# Editing a minibinder against an Amycolatopsis sigma subunit

The target is an RNA polymerase sigma subunit from Amycolatopsis, or possibly one domain of it. The binder has 64 residues.

Target sequence: METAEKLCVHPSETCGAAVADAVAGDPAAIDRLIAAVRPSVVRYCRARIGKHGDGFGPADEVAQEVCISVLTALPTRRDDGSFRAFVYEIAHQRVGEAVGAGDGLGAFVRELPEIEREVVVLRVAVGLSAEQTAEAMGSTLSAVRQIQHRAMKHLRG

Starting binder: PSDEKLIRFIRAVSEEFGVSLAAIYLTLLGKDFSEEEIENMSPEDKKLLAYLIEEQKKIDAARQ

The site is mostly helical. Target residues L105, F108, V109, V120, V124, M152 and L155 offer a nonpolar surface, accompanied by polar R43, R46, R123, Q148 and R156. The binder meets it mainly with its first two helices.

All structures and binding effects here come from computation, not measurement. Each variant is compared with the baseline, the best design up to that point.

## L29E

What happens to binding of the target when the binder carries L29E?

Result: Predicted binding stays about level, and the baseline stands.

In binder helix 2, L29 rests against target M152. Glutamate keeps that contact and adds a salt bridge to target R156, while binder T27 loses its backbone hydrogen bond to target R123. The new charge pair brings no evident net benefit.

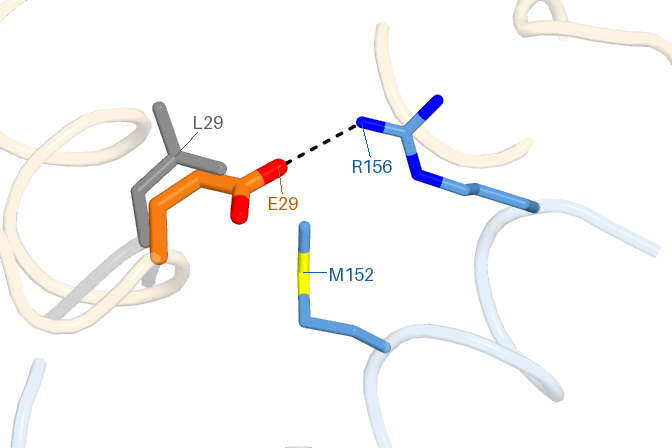
L29E beside target M152 and R156, with the old side chain gray, the new one orange and target residues blue. Dashes in these pictures mark polar contacts in a single prediction; the discussion ignores those that don't recur across predictions.

## L28I

Is binding to the target diminished in the L28I variant?

Result: Yes, it is predicted to be diminished, so L28 stays.

Binder L28, in helix 2, touches target V124 and M152 and makes a backbone hydrogen bond with Q148. Isoleucine preserves all of this, though the link from binder T27 to target R123 goes. The contacts say little about the decline; isoleucine's branching close to the backbone may fit less well.

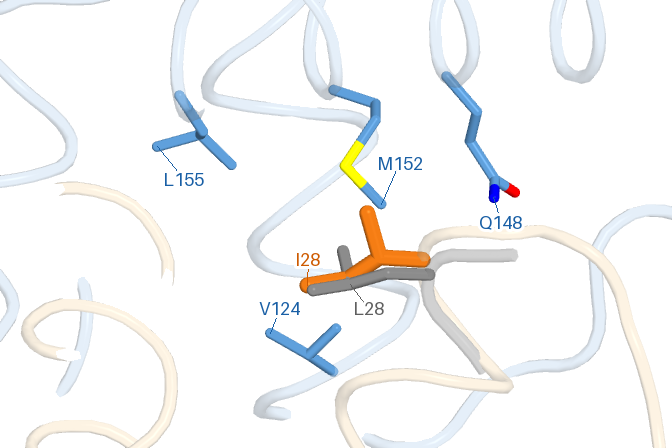
L28I with target V124, Q148, M152 and L155.

## L28Y

Should the L28Y variant be considered a downgrade from the baseline?

Result: Yes, a large predicted downgrade, and it is dropped.

Tyrosine keeps the Q148 bond and M152 contact, trades target V124 for L155, and hydrogen bonds to the backbone of target A151 and M152. Elsewhere, binder K5, L6 and I24 lose their links to target H154, M152 and V124, respectively. The bulky ring seems to unsettle both binder helices.

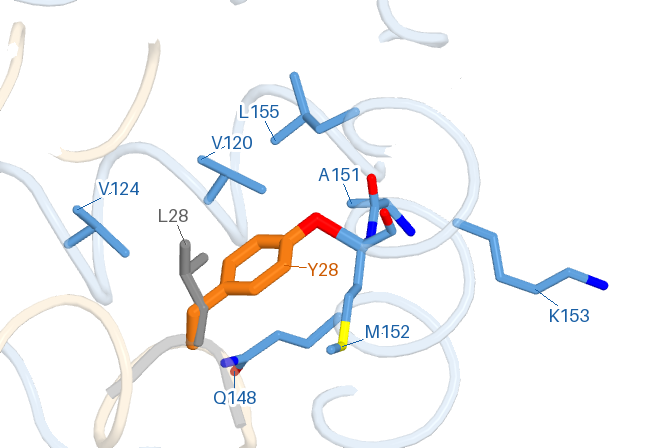
L28Y among target V120, V124, Q148, A151, M152, K153 and L155.

## K5R

How does binding respond when the binder carries K5R?

Result: It is expected to hold roughly steady, so K5 is retained.

In binder helix 1, K5 lies against target L155 and hydrogen bonds to the H154 backbone. Arginine does both, and also reaches target F108 and forms a salt bridge with E111. Water competes for exposed charges, which may explain why the additions count for little.

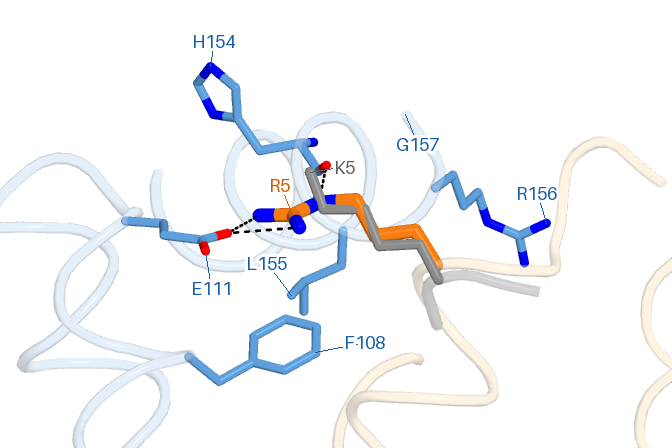
K5R near target F108, E111, H154, L155, R156 and G157.

## I24W

Does the I24W variant bind the target less well?

Result: Yes, far less well by prediction, and I24 remains.

Binder I24 sits in helix 2 against target V124. With tryptophan, the complex cannot be modelled reliably, so there are no new contacts to interpret. Plausibly, the large indole ring has no room here.

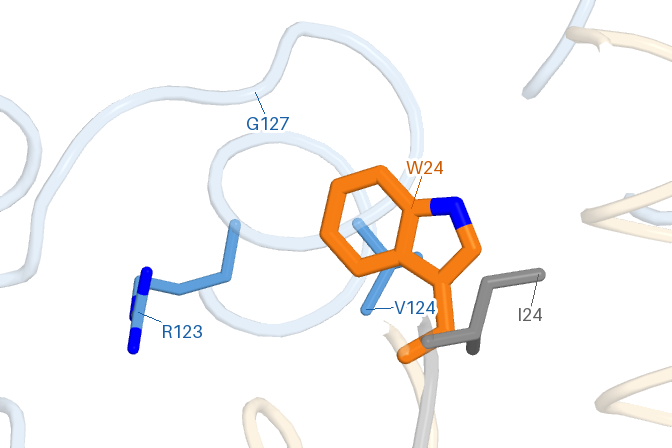
I24W with target R123, V124 and G127.

## V13F

Would V13F count as a step down from the baseline?

Result: Yes, a steep step down in predicted binding, so it is set aside.

From helix 1, binder V13 meets target L105 and V124. Phenylalanine touches both and adds A125, while binder T27 loses its bond to target R123. An extra contact need not mean a better fit: the ring may crowd a space that suits valine.

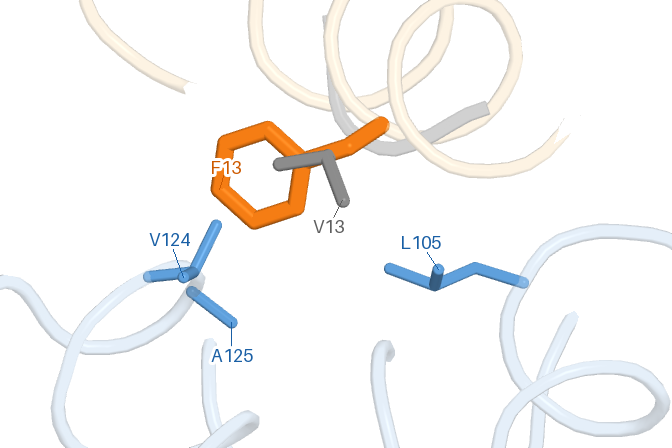
V13F against target L105, V124 and A125.

## D45Q

What becomes of binding when the binder carries D45Q?

Result: The prediction is about the same, leaving the baseline unchanged.

D45, in binder helix 4, forms a salt bridge with target R156. Neutral glutamine has no lasting contact with the target. The bridge appears dispensable, perhaps because binder D3 also pairs with R156.

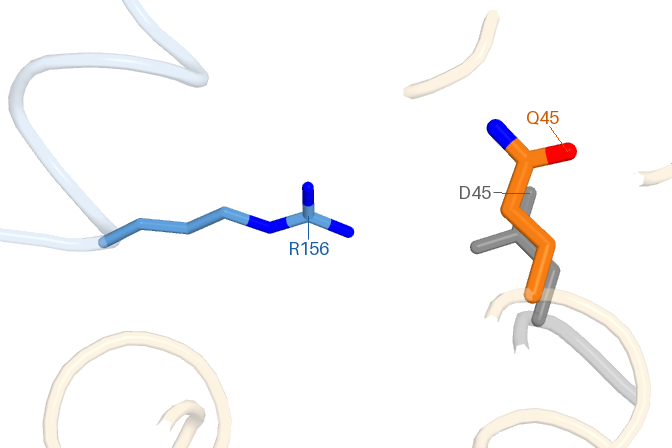
D45Q near target R156.

## Y25R

Is binding weakened in the Y25R variant?

Result: Yes, it is predicted to be greatly weakened, so Y25 stays.

Y25, in binder helix 2, only grazes target M152 and R156, and arginine holds no persistent contact. Binder K5 and I24 lose their links to target H154 and V124, while binder D32 picks up target A130 and R145. This suggests a shifted binder. Tyrosine may support the fold, or the new positive charge may be unwelcome near R156.

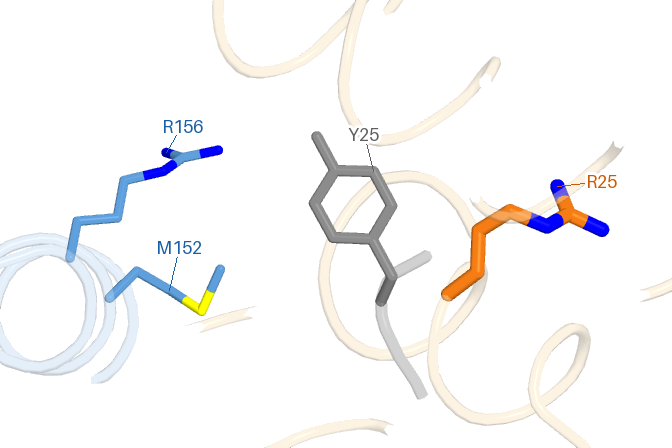
Y25R beside target M152 and R156.

## A12L

Is the A12L variant a downgrade from the baseline?

Result: No, a predicted upgrade, and it becomes the new baseline.

Binder A12, in helix 1, scarcely reaches target L105. Leucine settles against target G104, L105 and F108, probably covering nonpolar surface that alanine leaves open. The bond from binder T27 to target R123 disappears here too, so its loss alone is a poor explanation for the earlier declines.

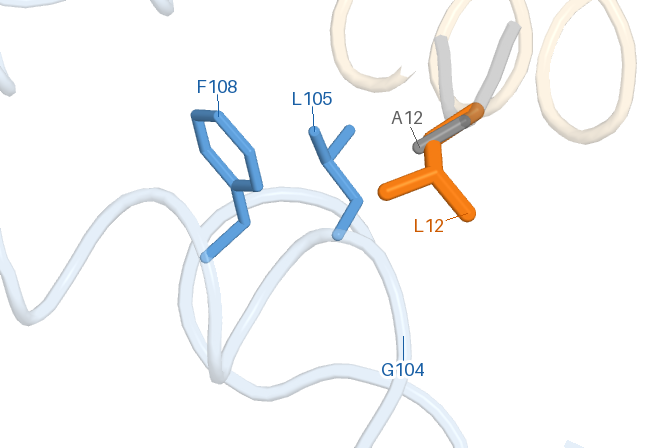
A12L with target G104, L105 and F108.

## D45S

What happens to binding when D45S is added to the A12L baseline?

Result: Predicted binding stays about level, and D45 is kept.

Like glutamine, serine gives up the salt bridge from helix 4 to target R156 and puts no stable contact in its place. Similar outcomes with neutral side chains of different lengths suggest that this position contributes little.

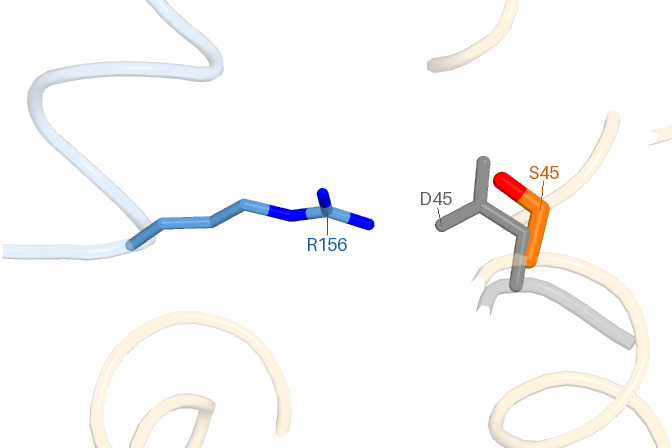
D45S near target R156.

## L6E

Is binding to the target diminished in the L6E variant?

Result: Yes, sharply diminished in the prediction, so the edit is discarded.

Binder L6, in helix 1, nestles against target M152, L155 and R156, with a backbone-to-backbone hydrogen bond to L155. Glutamate retains these and forms a salt bridge with R156, while binder D3 loses its own. The bridge merely changes hands, and putting a charge against methionine and leucine is probably costly.

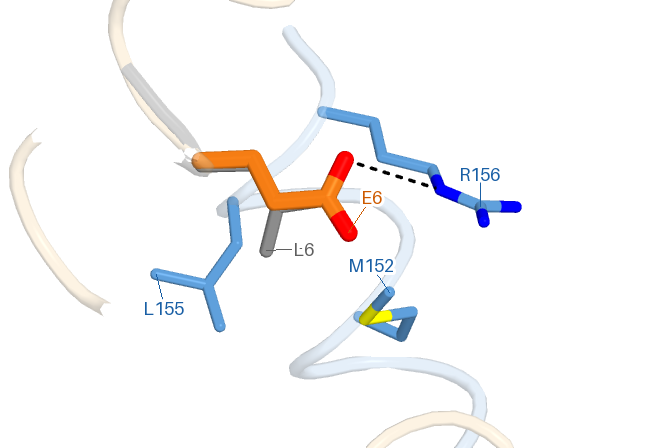
L6E against target M152, L155 and R156.

## D32E

Should we regard D32E as a downgrade?

Result: No, essentially a lateral move in predicted binding, and D32 remains.

Position 32 lies in a binder loop, where neither aspartate nor glutamate consistently touches the target. A slightly longer side chain with the same charge would be expected to change little there.

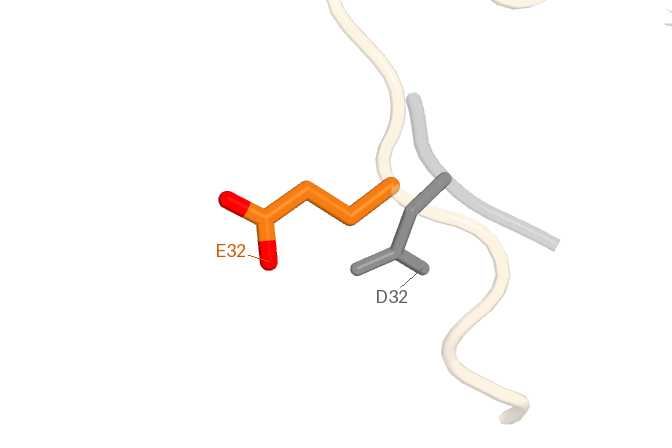
D32E, with no target residue close enough to be drawn.

## F17Q

How does binding fare when the binder carries F17Q?

Result: It is computed to stay much the same, so the baseline keeps F17.

In helix 1, binder F17 contacts target R43, A47, L105 and A125. Glutamine lets go of A47 and L105 but gains hydrogen bonds to R43, and binder E16 gains one to the target L105 backbone. On this partly polar patch, hydrogen bonding may compensate for the missing ring.

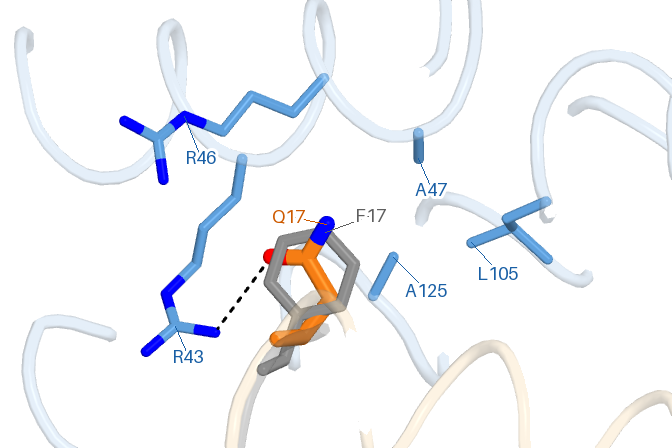
F17Q among target R43, R46, A47, L105 and A125.

## L28Q

Is binding reduced in the L28Q variant?

Result: Yes, it is predicted to be reduced, and leucine is retained.

Glutamine hydrogen bonds to the backbone of target Q148 and touches M152 and L155, but gives up leucine's contact with V124. Binder K5 also loses its bond to target H154. A polar amide probably suits these nonpolar neighbors less well than leucine does.

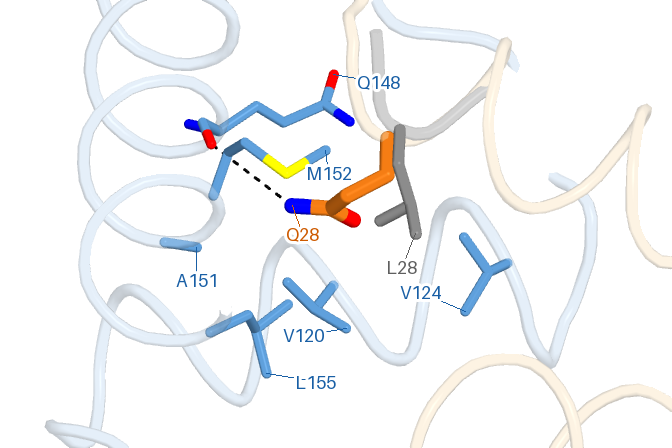
L28Q with target V120, V124, Q148, A151, M152 and L155.

## E16D

Does the E16D variant amount to a downgrade from the baseline?

Result: No, it is a predicted upgrade, and joins A12L in the new baseline.

Binder E16, in helix 1, touches target R46, F56 and L105, whereas the shorter aspartate touches only F56. The contacts do not explain the gain, though drawing a charge away from nonpolar L105 might help.

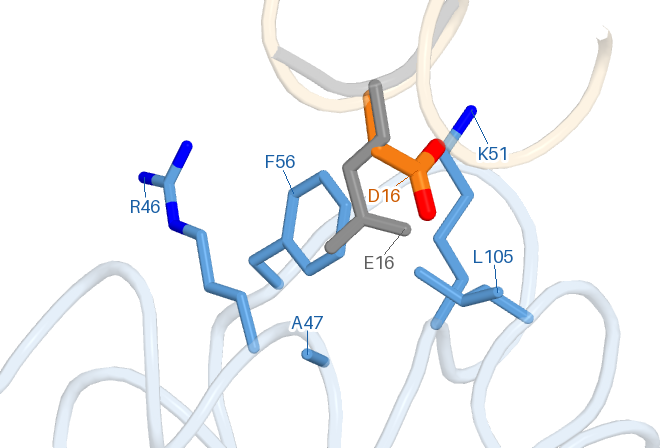
E16D near target R46, A47, K51, F56 and L105.

## L28F

What happens to binding of the target when the binder carries L28F?

Result: Predicted binding deteriorates, so the edit is not carried forward.

Phenylalanine keeps leucine's links to target V124, M152 and Q148 and adds V120 and L155, so lost contacts cannot account for the decline. With isoleucine, tyrosine and glutamine also faring worse, this spot seems to select for leucine's particular shape as well as its nonpolar character.

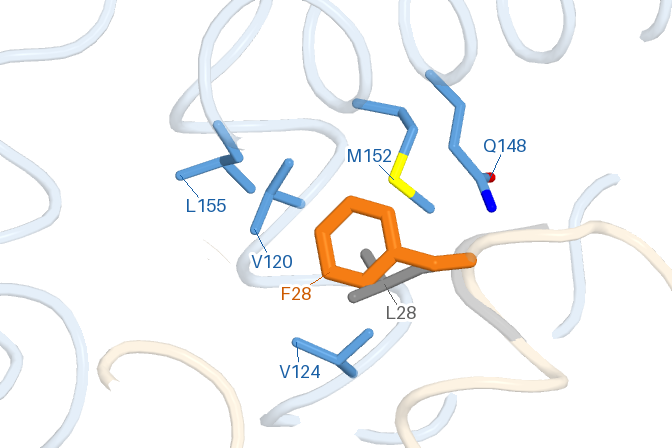
L28F among target V120, V124, Q148, M152 and L155.

## The resulting design

The best design overall is A12L+E16D. It is predicted to bind better than the starting binder, and its interface is modelled with confidence.

Final binder: PSDEKLIRFIRLVSEDFGVSLAAIYLTLLGKDFSEEEIENMSPEDKKLLAYLIEEQKKIDAARQ

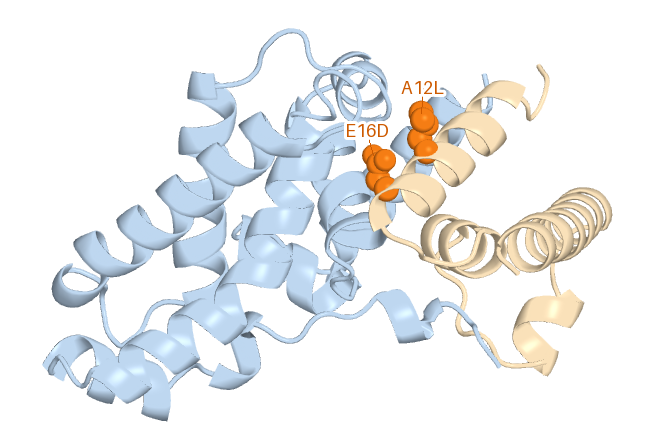
The whole final complex, with the target pale blue, the binder pale orange and the A12L+E16D side chains as orange spheres.

## What this target wants from a binder

The predictions favor closely fitted nonpolar side chains on the binder's first two helices. In helix 1, L6 meets target M152 and L155, L12 covers G104, L105 and F108, and V13 meets L105 and V124. Binder F9 spans much of this surface, although no variant tests it. In helix 2, I24 and L28 flank target V124, and L28 also reaches M152 and bonds to Q148 through the backbone. Binder Y25 is worth keeping too: in the final model it touches target M152 and hydrogen bonds to R156.

Elsewhere, the predictions prefer aspartate to glutamate at binder position 16, accept phenylalanine or glutamine at 17, and tolerate the edits tried at 5, 29, 32 and 45. They disfavor large rings at 13, 24 and 28, isoleucine or glutamine at 28, glutamate at 6 and arginine at 25. No added salt bridge improves predicted binding. The models favor filling open nonpolar space, as at position 12, while preserving side chains that already fit.